# Side-chain swaps in a minibinder against a phage tail tube protein

The target was a phage tail tube protein from Sphaerochaeta, of which the sequence here may be a single domain. Proteins of this kind assemble into the tube through which a phage delivers its genome.

Target sequence: MGTQVLTGKDGKVKVGEDQIAYCDNWSMDLSQEAQEVLRLGTNWAGAQGGKKGASGSIGGSYSETDTALAAIITSWLGEEEVRADIHLVQSATKEYSGSAVLSSFNKSTPAAGKVTWSANFTFDGAPVEGAPVV

Starting minibinder, 81 residues: SNRILSEKEKERIIQIILKEIKKAAKEAGYSEEGQNVHLKVMRIMAKKAKTKKDLLKIKKAVIKAIKYLSENFLKPYKANQ

The predicted pose of the binder on its target:
Amino acid sequence: MGTQVLTGKDGKVKVGEDQIAYCDNWSMDLSQEAQEVLRLGTNWAGAQGGKKGASGSIGGSYSETDTALAAIITSWLGEEEVRADIHLVQSATKEYSGSAVLSSFNKSTPAAGKVTWSANFTFDGAPVEGAPVV
Amino acid sequence: SNRILSEKEKERIIQIILKEIKKAAKEAGYSEEGQNVHLKVMRIMAKKAKTKKDLLKIKKAVIKAIKYLSENFLKPYKANQ
Repeated sequence: MGTQVLTGKDGKVKVGEDQIAYCDNWSMDLSQEAQEVLRLGTNWAGAQGGKKGASGSIGGSYSETDTALAAIITSWLGEEEVRADIHLVQSATKEYSGSAVLSSFNKSTPAAGKVTWSANFTFDGAPVEGAPVV
Repeated sequence: SNRILSEKEKERIIQIILKEIKKAAKEAGYSEEGQNVHLKVMRIMAKKAKTKKDLLKIKKAVIKAIKYLSENFLKPYKANQ
């Protein structure tokens, strides 16, 4: 299976050791690059697996007291790459976590009165499965 | 301003910057708690700063973020209360 999508309704994003963004939802795609292989004696393309990747999105409701959201935007508007420690909580006993680079950030104009945000990310390496941190 | 600051010099400059950030956040409409968030961001990002130039770049980014978040999040949020 080259791609697997996981989803959840809780997540945490840390910038540095002290910062957590509140997230209402998340998704994660696991993928593997398919590389074409030339084979003699056939008109059909061959294939083999390449690099694996993990990427996805996080989103949540706005809060003016959310230090991690403020840090993400400050980093975005500064000179450094936008990087965060992301924790995707699947259940009370399982999360996926890792260092990630943020590739986009968007706000959503509310139709139902909530101001929301979302961000796309790519894990730097394999996410780690473990118990949720507090 | 490319000179490596002592910790005492760095803290003195940070205190001046924090006053400017607090003023900008108050003028942008943030509550006291919201203002403190941006002060905390300044300190987090300043941990690795070594020069006055580094600190001023961070200040500029924090103030830009205050304005962006106020315009795109805080004001719309308050309008929906």

The site comprised a target helix running from Thr67 to Leu77, the preceding loop with Tyr62, Glu64 and Thr65, and nearby strands and loops bearing Gln19, Phe105, Lys107, Val115 and Trp117. The binder met it mainly through helices 2 and 3.

All structures and binding effects described here, however reasonable they seem, were computed and not measured. Each mutant carried one swap and was compared with the parent sequence, meaning the best design up to that point.

## Around the target helix

M45F, in binder helix 2, left predicted binding essentially unchanged. Methionine had touched the target's Thr74, and phenylalanine also reached Val15, Ala71 and Ser75. The wider footprint brought no clear benefit, so methionine stayed.

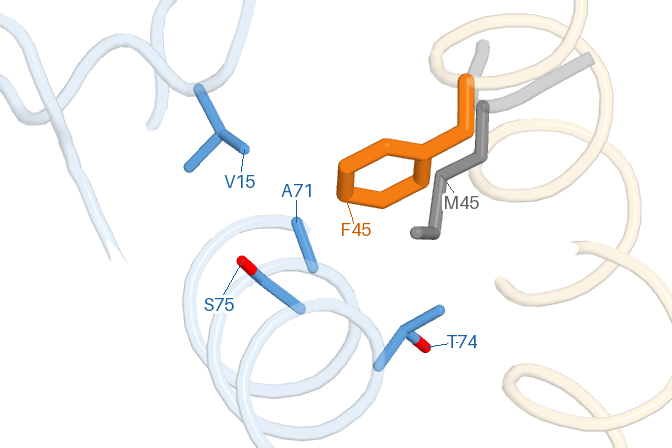
M45F beside target Val15, Ala71, Thr74 and Ser75, with the old side chain gray, the new one orange and target residues blue. The close-ups each come from a single predicted structure, whose polar contacts are dashed; some don't hold up in repeat predictions, and the text doesn't count them.

L69Y, in helix 3, gave a predicted loss and was dropped. Tyrosine kept leucine's contacts with target Ala70 and Ile73 and added Tyr62. However, binder Tyr30 lost touch with target Glu64, and binder Ser31 lost its backbone hydrogen bond to that residue. The larger ring may have been accommodated at the expense of this binder loop.

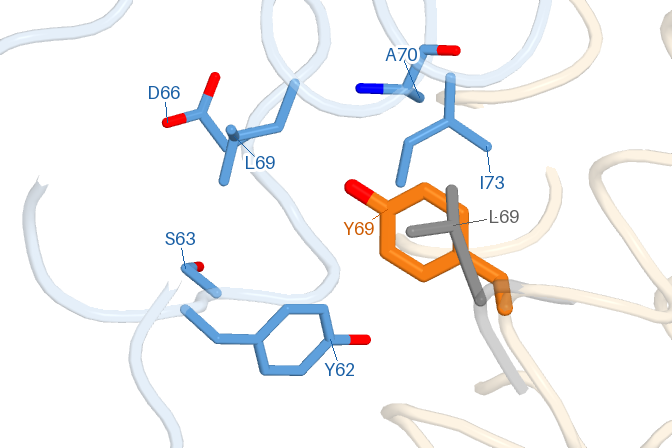
L69Y with target Tyr62, Asp66, Leu69, Ala70 and Ile73.

K40V, in helix 2, was neutral in the prediction and was not kept. Both side chains lay against target Thr67, suggesting that this contact needed neither lysine's length nor its charge.

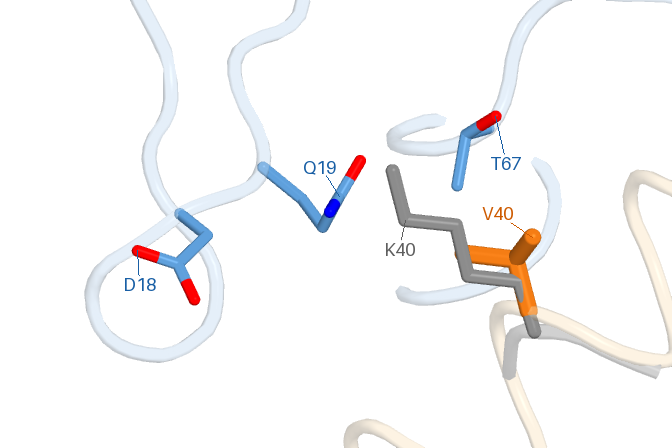
K40V with target Asp18, Gln19 and Thr67.

M42Y likewise made no appreciable predicted difference, and methionine remained. Neither residue at this helix 2 position made lasting contact with the target.

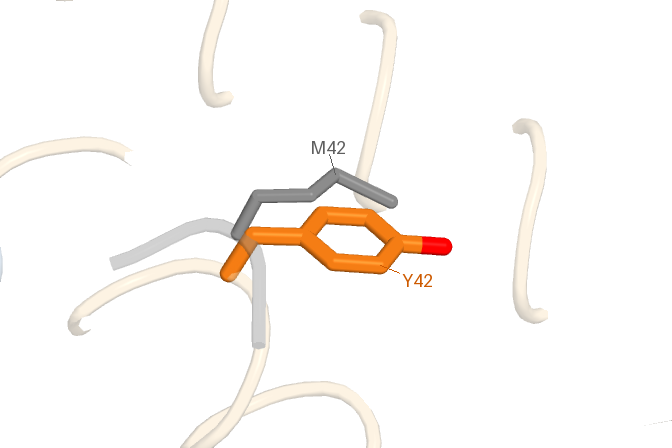
M42Y, with no target residue near enough to be drawn.

## Helix 3 and the surface around target Tyr62

Y77L, late in binder helix 3, was predicted to stabilize the complex. Tyrosine had rested against target Tyr62, whereas leucine met Val115. A smaller aliphatic side chain may have fitted better beside that nonpolar valine. This mutant became the parent sequence.

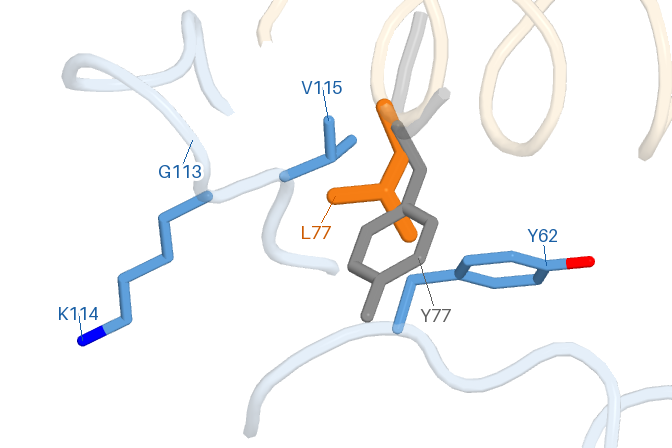
Y77L with target Tyr62, Gly113, Lys114 and Val115.

F73E, in the same helix, produced a predicted loss and was discarded. Phenylalanine had nestled among target Tyr62, Phe105, Lys107, Val115 and Trp117, while glutamate found no stable partner. The binder shifted, bringing its Leu74 against target Lys107 but losing the Ser31 backbone hydrogen bond and the contacts of its Ala65 and Leu69 with target Ile73 and Ala70, respectively. A carboxylate was probably ill suited to this largely nonpolar pocket, despite the nearby lysine.

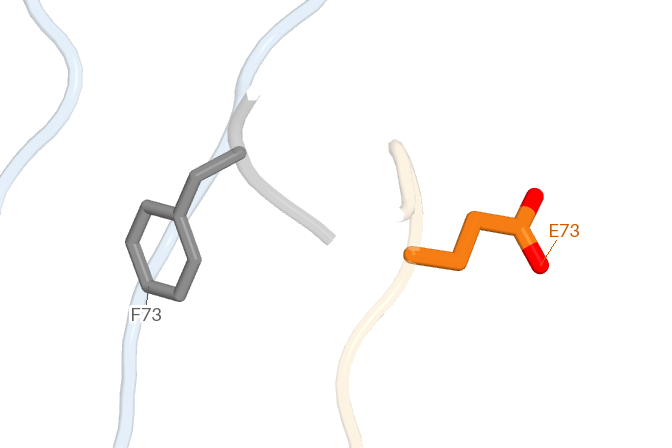
F73E, with the old binder superimposed on the new pose and no target residue near enough to be drawn.

At the next binder position, L74F was predicted to destabilize the complex, so leucine stayed. Both residues touched target Tyr62 and Glu64. Elsewhere, binder Leu69 gained contact with Tyr62 and binder Ile44 parted from target Gln19. The ring may have nudged the binder, but the contacts offered no clear explanation.

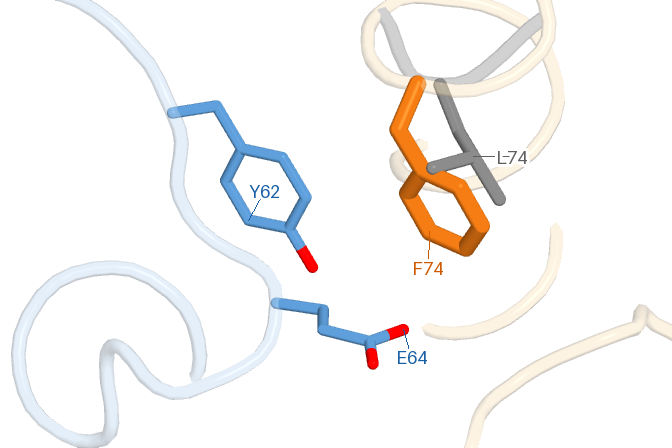
L74F with target Tyr62 and Glu64.

L74V resulted in a large predicted loss and was also dropped. Valine held neither of leucine's target partners, Tyr62 and Glu64. Although binder Leu69 picked up Tyr62, the Ser31 backbone hydrogen bond disappeared, binder Ala65 left target Ile73, and binder Phe73 left target Phe105. Valine was probably too short to support this part of the interface.

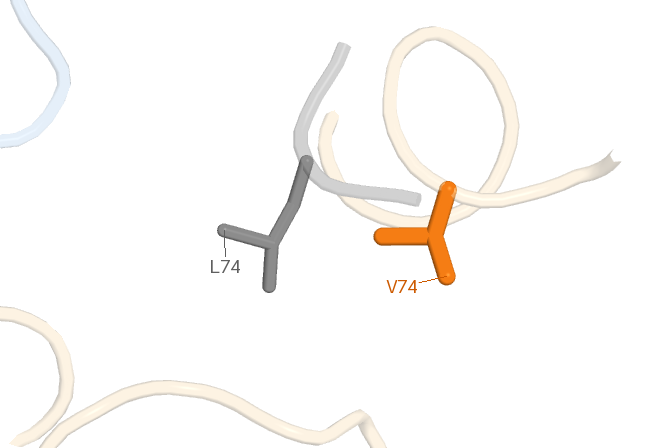
L74V, with the old binder overlaid on the new pose and no target residue close enough to show.

## Along helix 3

A61T had no clear effect on predicted binding and was not adopted. Alanine had only grazed target Thr74, Leu77 and Gly78. Threonine made firmer contact with Thr74, but binder Ala65 lost target Ile73, and the two changes may have cancelled.

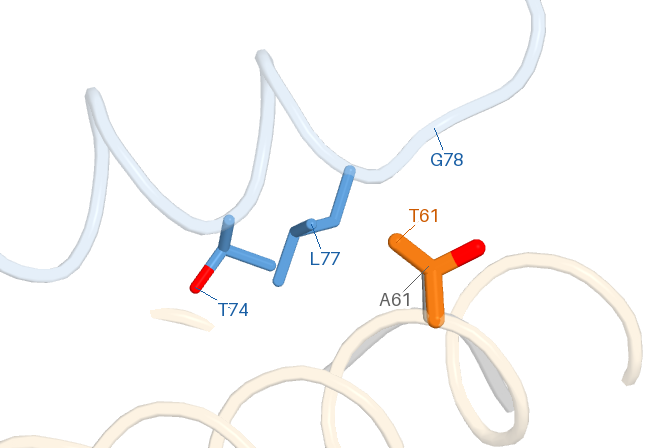
A61T with target Thr74, Leu77 and Gly78.

F73Y was predicted to bind about as well as the parent sequence, which kept phenylalanine. Tyrosine remained among target Tyr62, Lys107, Val115 and Trp117, exchanged Phe105 for Thr116, and formed a hydrogen bond to the Asn106 backbone. The ring seemed to matter most, with the new bond perhaps only repaying the cost of taking a hydroxyl out of water.

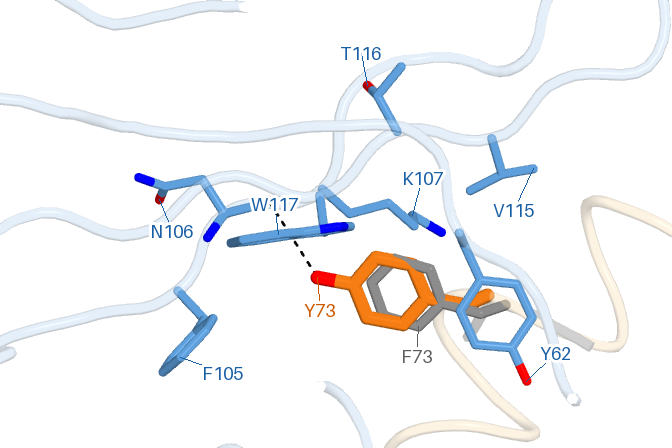
F73Y with target Tyr62, Phe105, Asn106, Lys107, Val115, Thr116 and Trp117.

For L74I, the result was a predicted loss, and the swap was rejected. Isoleucine kept target Glu64 but not Tyr62, and binder Leu69 lost target Ala70. Since the two isomers are equally large, shape was the likely cause. Leucine apparently reached Tyr62 without a ring's bulk, which the side chains branched nearer the backbone could not do.

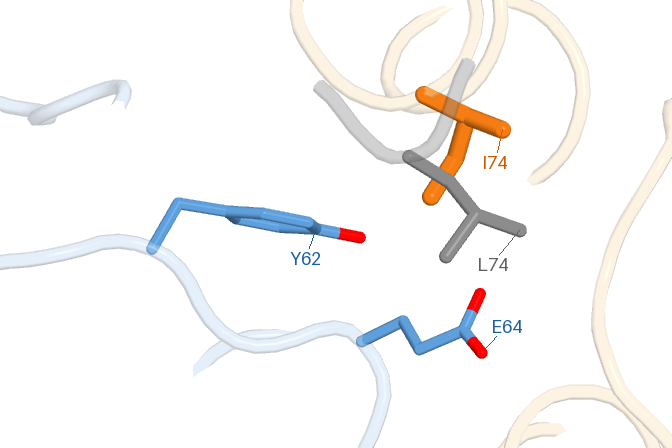
L74I with target Tyr62 and Glu64.

N72E yielded neither a predicted gain nor a loss, and asparagine was retained. Asparagine had simply touched target Lys107, whereas glutamate formed a salt bridge and a backbone hydrogen bond with it. Ion pairs must compete with hydration, which may explain why these added little.

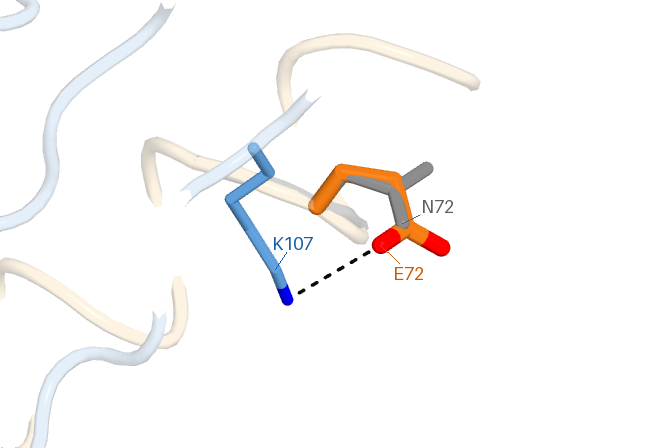
N72E with target Lys107.

## Along helix 2

E33D left the prediction about where it was and was not carried forward. Glutamate had lain against target Thr65, which the shorter aspartate only brushed. That contact therefore appeared to contribute little.

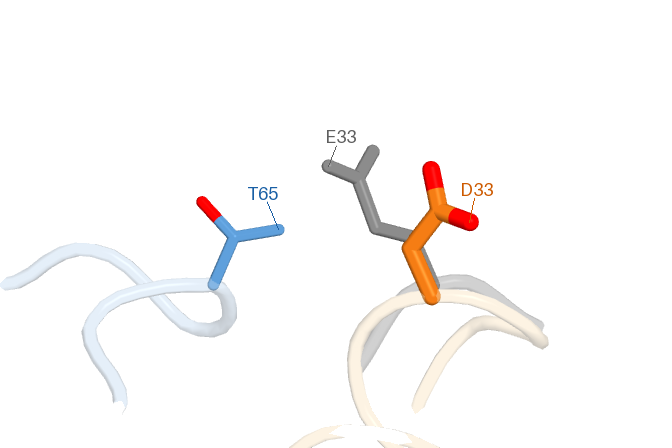
E33D with target Thr65.

I44Y brought a predicted gain. Isoleucine had touched only target Gln19, while tyrosine extended across Val15 and Gly16 as well. Glycine leaves the backbone exposed, which may have offered a good surface for a flat ring. Binder Tyr30 also gained a hydrogen bond to target Tyr62, so the benefit need not have been wholly local. The mutant, carrying Y77L and I44Y, became the parent sequence.

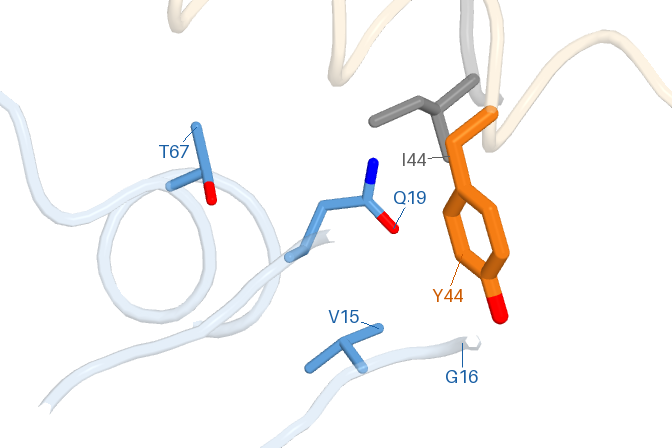
I44Y with target Val15, Gly16, Gln19 and Thr67.

V41F was predicted to destabilize the complex severely, and valine stayed. Phenylalanine kept valine's contacts with target Ala70, Ala71 and Thr74 and added Gln19, while binder Leu69 met the target's own Leu69. However, binder Met45 lost Ala71 and Thr74, and the salt bridge from binder Lys57 to target Glu79 broke. The ring probably acted as a wedge where the helices lay close together.

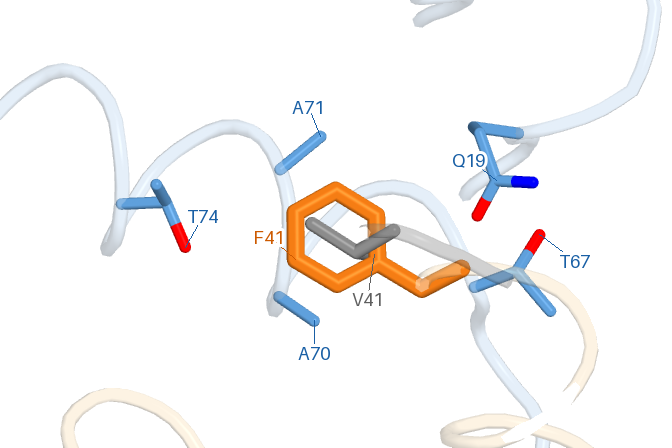
V41F with target Gln19, Thr67, Ala70, Ala71 and Thr74.

M45F, made in this newer parent sequence, again showed no clear predicted effect and was not kept. Methionine and phenylalanine now both touched target Ala71 and Thr74, suggesting that either nonpolar side chain could cover this patch.

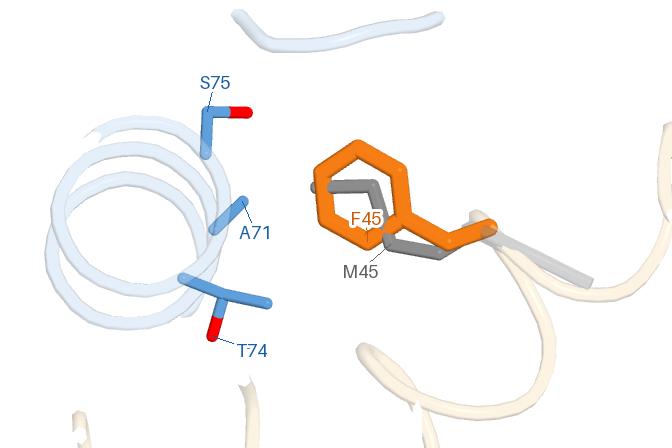
M45F with target Ala71, Thr74 and Ser75.

## The pocket by target Trp117

F73I, in binder helix 3, led to a large predicted loss and was discarded. Isoleucine retained target Tyr62 and Lys107 but fell short of Phe105, Val115 and Trp117. Binder Tyr30 and Leu74 also lost their respective hydrogen bond and packing with Tyr62, and binder Met45 left target Ala71. With tyrosine tolerated and glutamate disfavored, this suggested that the pocket needed an aromatic ring's size and shape, and that hydrophobicity alone was insufficient.

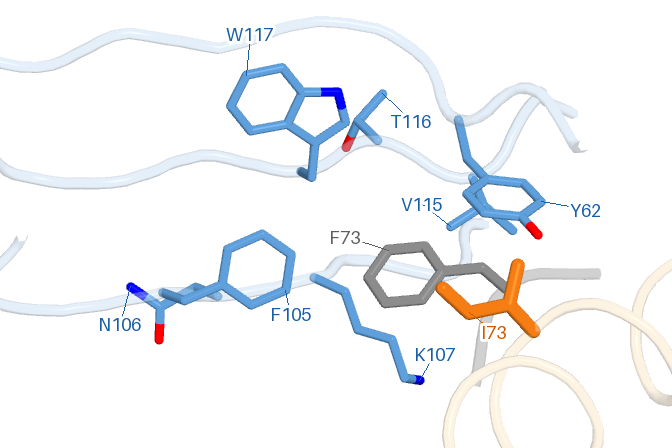
F73I with target Tyr62, Phe105, Lys107, Val115 and Trp117.

## The interface as a whole

The best design carried Y77L and I44Y. It was predicted to bind better than the starting minibinder, and its interface was modelled with confidence.

Final sequence: SNRILSEKEKERIIQIILKEIKKAAKEAGYSEEGQNVHLKVMRYMAKKAKTKKDLLKIKKAVIKAIKYLSENFLKPLKANQ

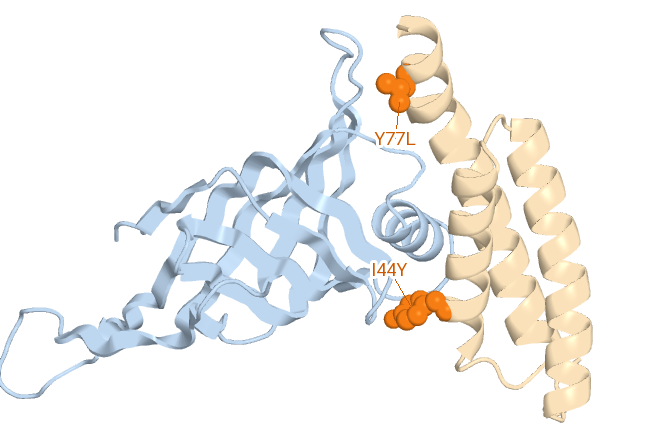
The final complex, with the target pale blue, the binder pale orange and the side chains that differ from the start as orange spheres.

The predictions favored an aromatic residue, phenylalanine or tyrosine, at binder position 73, in the pocket bounded by target Tyr62, Val115 and Trp117. Beside it, they favored leucine at binder position 74, against target Tyr62 and Glu64, and leucine at binder position 77, against target Val115 and, in the final model, Tyr62. Tyrosine was preferred at binder position 44, over target Val15, Gly16 and Gln19. Along the target helix, the binder's compact, nonpolar Val41 and Leu69 fared better than aromatic replacements.

The predictions argued against glutamate or isoleucine at binder position 73, against valine, isoleucine or phenylalanine at 74, and against bulky rings at 41 and 69. Several disfavored mutants also loosened the hold of binder Tyr30 and Ser31 on the target's Tyr62 to Glu64 loop, which therefore seemed worth preserving. Binder positions 33, 40, 42, 45, 61 and 72 tolerated the swaps tried, and an added contact or salt bridge did not by itself ensure a predicted gain.